# Designing a minibinder against a CBS domain protein

The binder covers a mostly helical surface of a CBS domain containing protein from Chrysiogenaceae, where nonpolar side chains lie among lysines, an arginine and several acidic residues. All structures and changes in binding described here come from computation, and none has been measured.

Target sequence, possibly one domain of the protein: MTTAKDIMSTSPICVAPDHSIKDTARLFLEKDISGAPVLDASGKLVGIITKKDIIDTIKELKLPRMINLFDAIIYLENTEEYNHELGKISAVQVAEAMTRKVVTVDPQTDIAKVAGILSESHVHMVPVVDEGNRVQGIVSTTDIMRAIAYDNGNKGDNQ

Starting binder, a minibinder of 64 residues: MELLILILIYLRMDPGISEKELDRFEKMFEKEAEKMAEEYPEEVERLAQIFKRIMRRKREKARQ

The binder's first helix supplies most of the starting contacts, lying against target residues that include Lys22, Ala25, Leu29, Ile54, Ile55 and Ile58. Its second helix meets target Leu29 and Glu30, and its third reaches target Ile73. Each variant is made from the best design so far, called the parent, and compared with it.

1. L8R puts arginine in place of binder Leu8, a first-helix residue with no consistent target contact. The replacement is predicted to be severely damaging, and the parent stays. No reliable bound arrangement emerges, so contacts cannot explain the loss, though the leucine may support the binder's own fold.

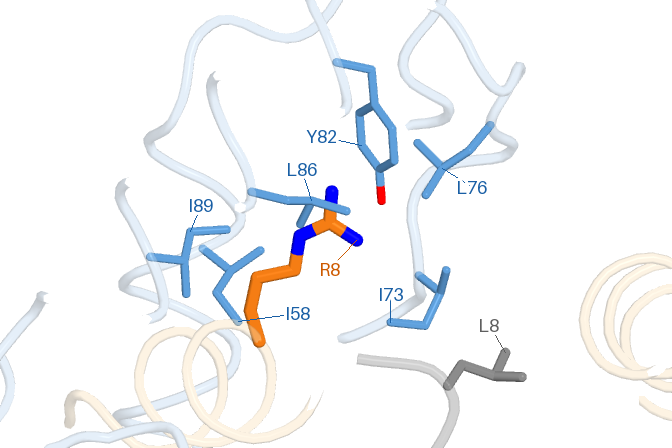
L8R is overlaid on the parent's pose, with the old side chain gray, the new one orange and target residues, including Ile58, Ile73 and Tyr82, blue. In every panel, a dashed line is a polar contact in that particular model; only those that persist from model to model count as bonds in the text.

2. I5E replaces binder Ile5, which rests against target Ile55. It is expected to enhance affinity, and this variant becomes the parent. The binder shifts, and its Glu5 keeps the Ile55 contact, adds target Phe70 and forms a salt bridge with target Lys59. Glutamate probably suits the site because its methylene groups cover nonpolar surface while its tip pairs with the lysine. A close approach of like charges, binder Glu21 and target Glu30, also disappears.

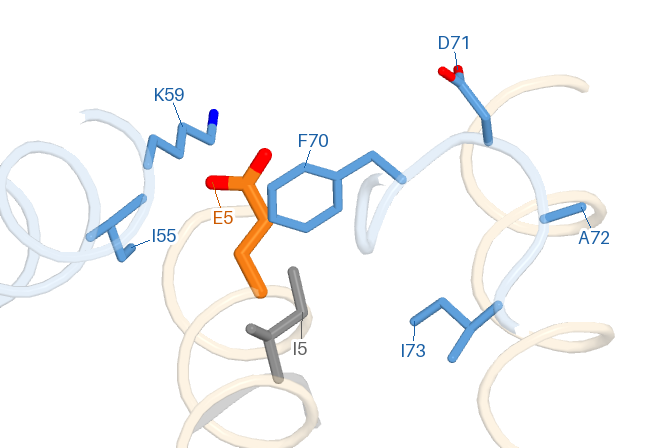
I5E is shown with target Ile55, Lys59 and Phe70.

3. M13N+R46K changes binder Met13, which touches target Lys22 and Ile89, and binder Arg46, which grazes target Phe70 and Asp71. Predicted binding is much weaker, and neither replacement is kept. The binder cannot be placed with confidence. A short, polar asparagine may cover Ile89 poorly, but the two effects are not separated.

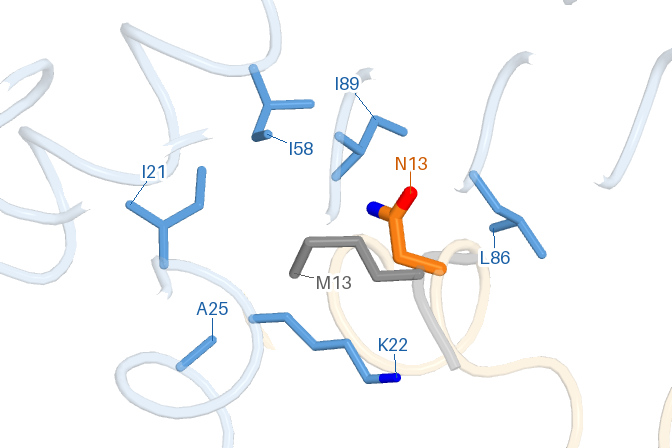
M13N is overlaid on the parent's pose near target Lys22, Leu86 and Ile89.

4. I50R alters binder Ile50, which leans on target Phe70 from the third helix. This is expected to reduce affinity sharply, so isoleucine stays. The variant has no dependable pose, plausibly because a long, charged side chain fits badly where a compact nonpolar one meets the ring.

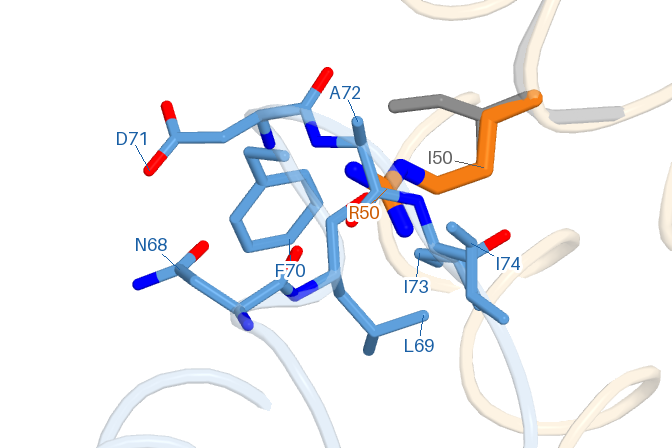
I50R is overlaid on the parent's pose beside target Leu69, Phe70 and Ile73.

5. Y10Q+D14E replaces binder Tyr10, which hydrogen-bonds to target Arg26 and lies against it and Leu29, and binder Asp14, a loop residue touching target Lys22. The pair is predicted to be highly damaging and is dropped. No trustworthy complex results. Losing the broad aromatic ring is a likely cause, although the loop replacement could contribute.

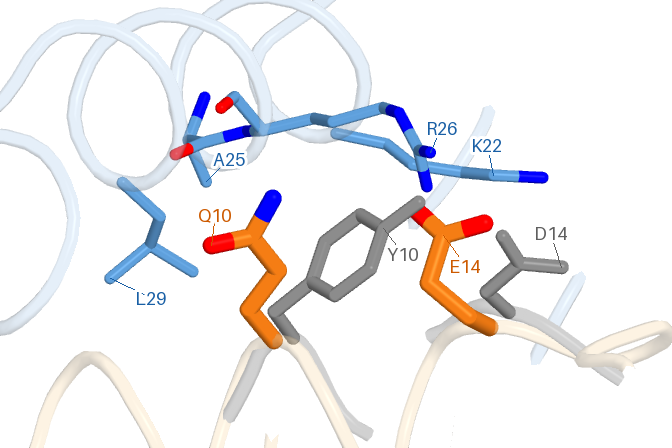
Y10Q+D14E is overlaid on the parent's pose with target Lys22, Ala25, Arg26 and Leu29.

6. L3K+M13L changes binder Leu3, in marginal contact with target Leu29 and Lys51, and binder Met13, against target Lys22 and Ile89. Predicted binding is stronger, and both replacements pass into the new parent. Binder Lys3 forms a salt bridge with target Asp32, while Leu13 retains the methionine's partners. Some packing is lost elsewhere, including binder Tyr10 against target Leu29. The new charge pair may explain the gain, but so may a better fit of leucine.

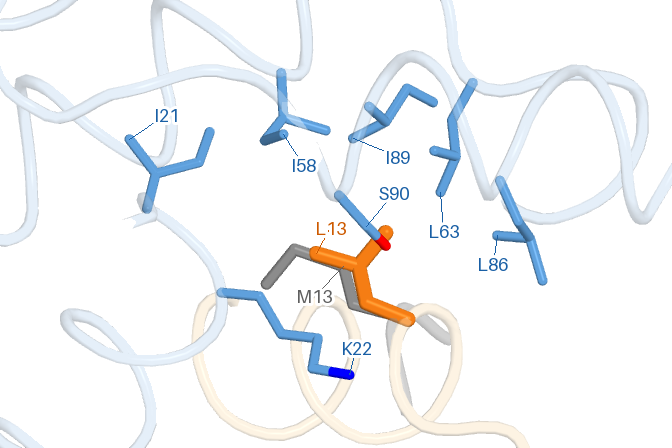
M13L is shown with target Lys22, Ile58 and Ile89.

7. L6D replaces binder Leu6, which nestles among target Ala25, Leu29, Lys51 and Ile54. Predicted binding is far weaker, and the parent stands. The variant finds no convincing placement. Despite the nearby lysine, this pocket is mainly nonpolar, and stripping water from a carboxylate to bury it there is probably costly.

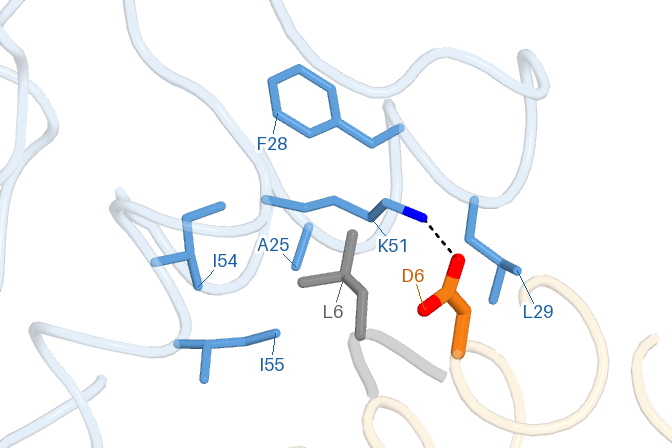
L6D is shown among target Ala25, Leu29, Lys51 and Ile54.

8. L13R+R57S changes binder Leu13, against target Lys22 and Ile89, and binder Arg57, against target Glu77. Together they are expected to reduce affinity greatly and are discarded. The bound geometry is uncertain. An arginine near target Lys22 could be repelled, and serine is probably too short to reach Glu77, so either may be responsible.

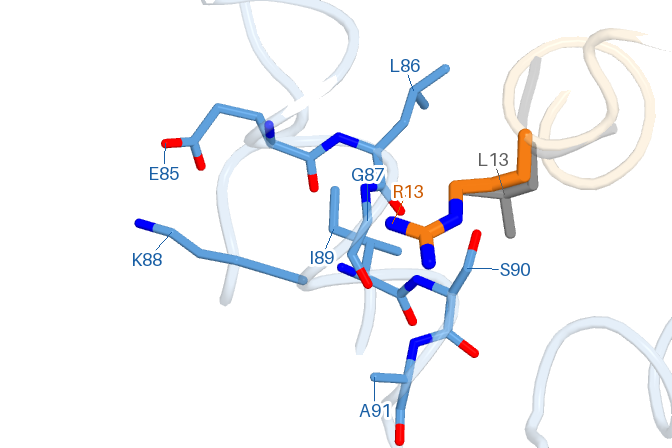
L13R is overlaid on the parent's pose near target Leu86, Ile89 and Ser90.

9. R53M+I54M alters the third helix, where binder Arg53 only brushes target Phe70 and binder Ile54 has no lasting target contact. The pair is predicted to be tolerated, with little change, and the parent is retained. Binder Met53 meets target Ile74, binder Met54 meets target Ile73, and the first helix gains contact with target Phe70. Added contacts evidently need not strengthen predicted binding, perhaps because ordering flexible side chains has its own cost.

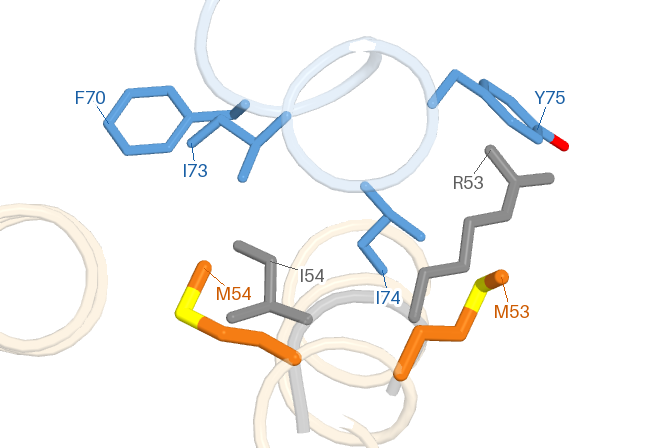
R53M+I54M is shown with target Phe70, Ile73 and Ile74.

10. R12Q replaces binder Arg12, which in the parent lies against target Met66. The replacement is predicted to be advantageous and is carried forward. Binder Gln12 makes a hydrogen bond to target Tyr82. The shorter, neutral amide seems well matched to the tyrosine hydroxyl, and may be easier than a charge to accommodate beside nonpolar residues.

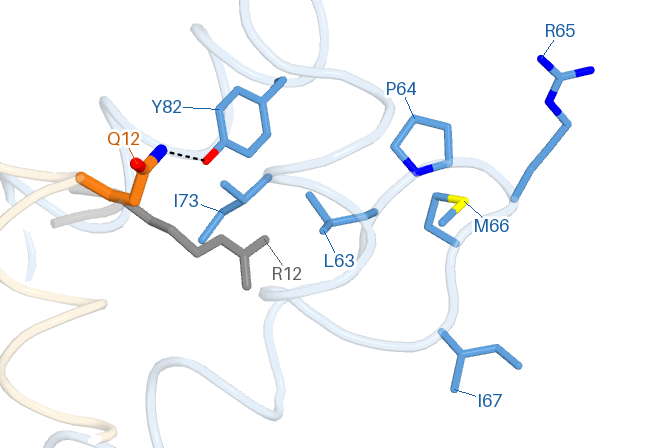
R12Q is shown with target Met66 and Tyr82.

11. L6Q puts glutamine at binder Leu6, in the pocket of target Ala25, Leu29, Lys51 and Ile54. It is predicted to be very damaging, and leucine stays. In a shifted pose, Gln6 hydrogen-bonds to the backbone of target Ile33 but keeps only Lys51 of its former partners. Binder Lys3 loses its salt bridge, and binder Glu2 its packing. New contacts, including a bridge from binder Glu5 to target Lys51, apparently cannot repay the lost nonpolar fit.

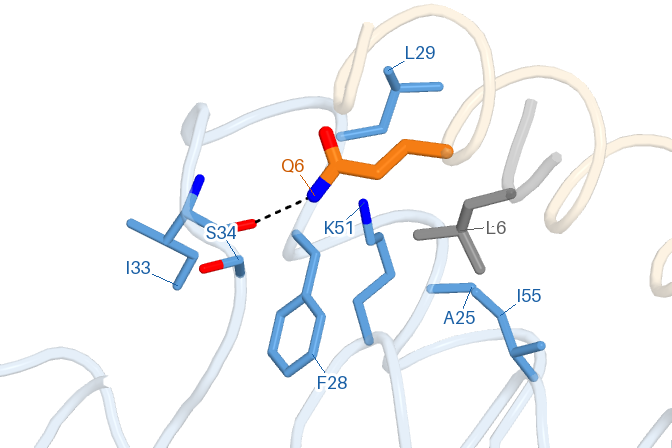
L6Q is shown with target Ala25, Leu29, Ile33 and Lys51.

12. L6A+E21K shortens binder Leu6 in that same pocket and reverses the charge of binder Glu21, now paired with target Arg26. Predicted binding is much weaker, so the variant is set aside. It yields no reliable pose. Alanine would underfill the pocket and lysine could repel Arg26, but their shares of the loss are unknown.

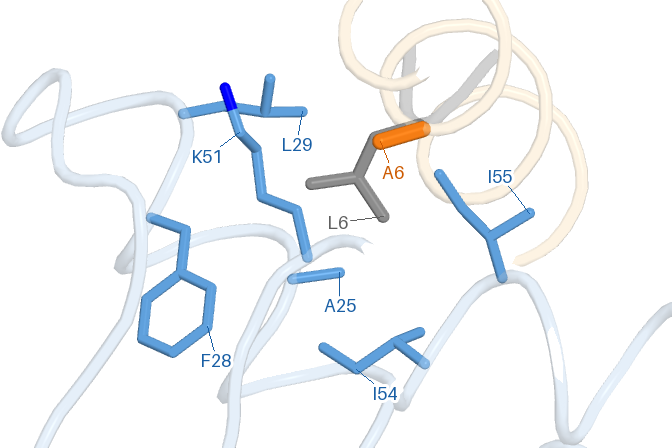
L6A is overlaid on the parent's pose among target Ala25, Leu29, Lys51 and Ile54.

13. L8I exchanges binder Leu8, now in glancing contact with target Phe70, for its isomer. Affinity is expected to stay about the same, and the parent is unchanged. Ile8 sits more fully against Phe70. Taken with L8R, this suggests that nonpolar character matters more here than exact shape.

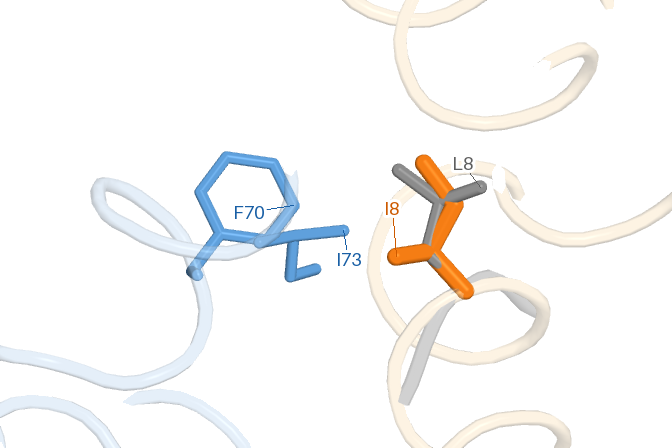
L8I is shown with target Phe70 and Ile73.

14. R53V replaces binder Arg53, which has no persistent target contact in this parent. Valine is predicted to be tolerated, without clear benefit, and is not adopted. It touches target Ile73, while binder Ile9 gains target Met66 and binder Ile50 gains target Leu69. As in variant 9, extra nonpolar contact here seems to count for little.

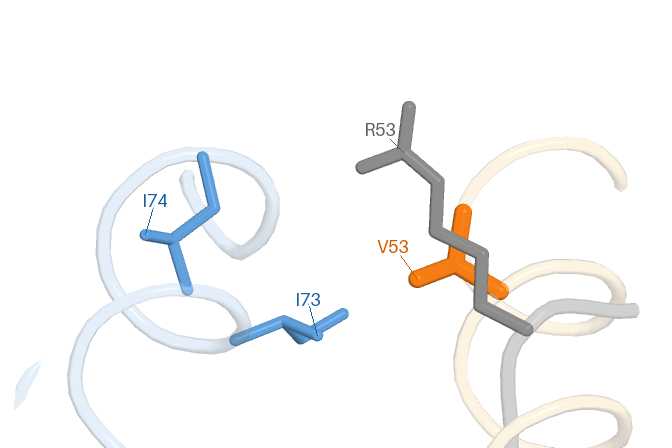
R53V is shown with target Ile73 and Ile74.

15. Q49R changes binder Gln49, a third-helix residue that does not regularly touch the target. Predicted binding is essentially unchanged, and glutamine stays. The arginine finds no target partner either, which probably explains the neutral result.

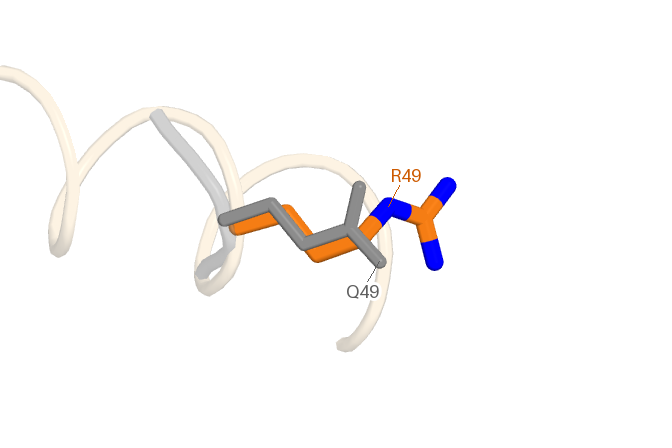
Q49R is shown with no target residue near enough to draw.

16. F25A removes the ring of binder Phe25, which covers target Leu29 from the second helix. This is expected to reduce affinity markedly and is not kept. Binder Ala25 makes no stable target contact, and the salt bridge from binder Glu21 to target Arg26 is lost, although binder Tyr10 regains Leu29. The ring probably both shields Leu29 and helps position the second helix.

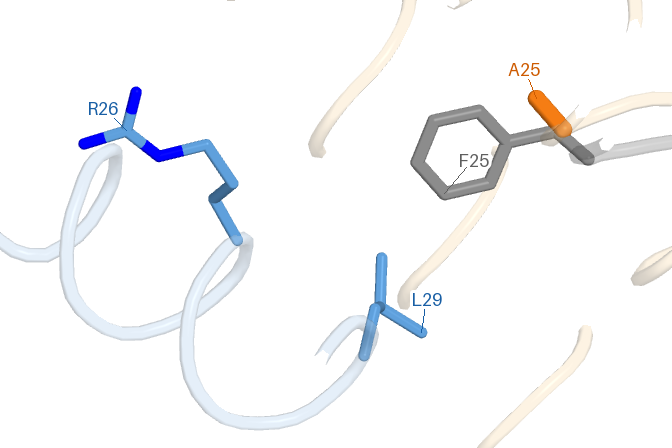
F25A is shown with target Arg26 and Leu29.

17. E2F replaces binder Glu2, which lies along target Lys52 and Ile55. Predicted binding is weaker, so glutamate remains. Phe2 touches the same residues, leaving the loss unexplained by contacts. A negative charge may be useful near target Lys51 and Lys52 even without a salt bridge.

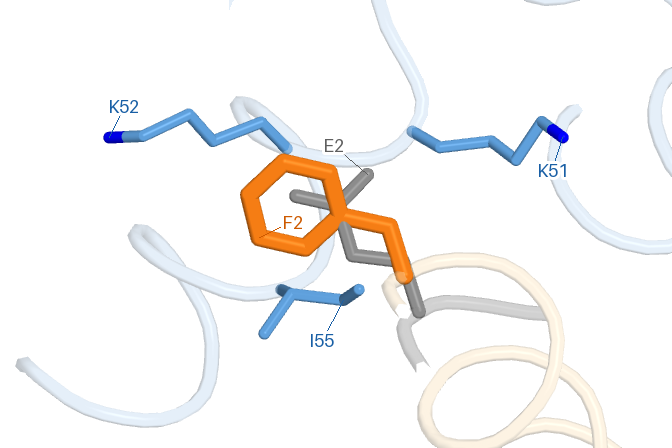
E2F is shown with target Lys51, Lys52 and Ile55.

18. E5V+L13Y changes binder Glu5, which touches target Ile55 and Phe70 and pairs with Lys59, and binder Leu13, against target Lys22 and Ile89. The combination is predicted to be strongly damaging and is rejected. Val5 keeps only target Ile55, while Tyr13 keeps target Ile89 and trades Lys22 for Leu86. Losing the salt bridge is a reason consistent with variant 2, but the bulkier tyrosine may also matter.

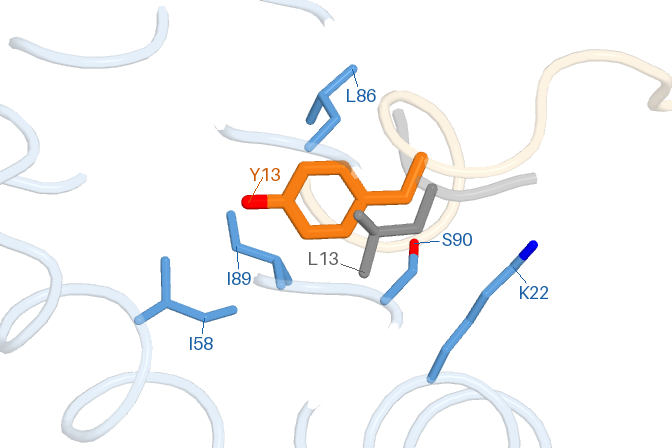
L13Y is shown with target Lys22, Leu86 and Ile89.

The best design overall is variant 10, which carries L3K+I5E+R12Q+M13L. Its predicted binding is much stronger than that of the starting design, and its interface is modelled with confidence.

Final sequence: MEKLELILIYLQLDPGISEKELDRFEKMFEKEAEKMAEEYPEEVERLAQIFKRIMRRKREKARQ

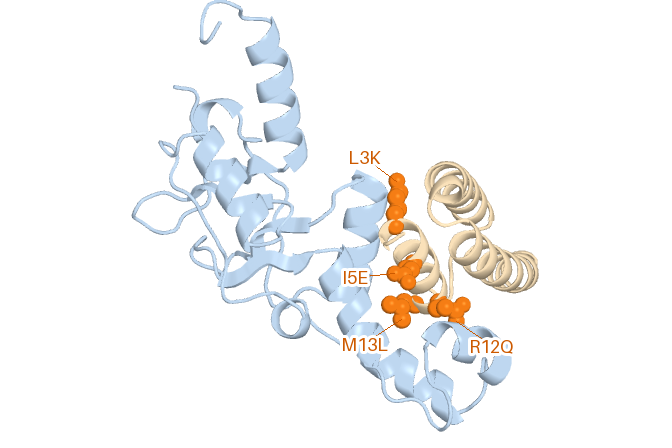
The final complex has the target in pale blue and the binder in pale orange, with orange spheres for side chains that differ from the start.

Against this target, the predictions favor a helix with a nonpolar center. Binder Leu6 fills the pocket formed by target Ala25, Leu29, Lys51 and Ile54. From the other helices, binder Phe25 provides a large ring against target Leu29, and binder Ile50 a nonpolar partner for target Phe70. An aromatic residue at binder position 10 and leucine or methionine at 13 also appear favored, though that evidence comes from paired replacements. Binder Ile7, Ile9 and Met28 add packing but are untested.

Around this center, the predictions favor polar side chains with specific partners: binder Glu5 with target Lys59, binder Gln12 with target Tyr82, and binder Glu2 near target Lys52. The salt bridges from binder Lys3, Glu21 and Arg57 to target Asp32, Arg26 and Glu77, respectively, fit this pattern, although none is tested alone. The predictions argue against polar or charged residues at binder position 6, arginine at 8 or 50, a small side chain at 25 and phenylalanine at 2, and they offer little reward for extra nonpolar contact at 53 and 54.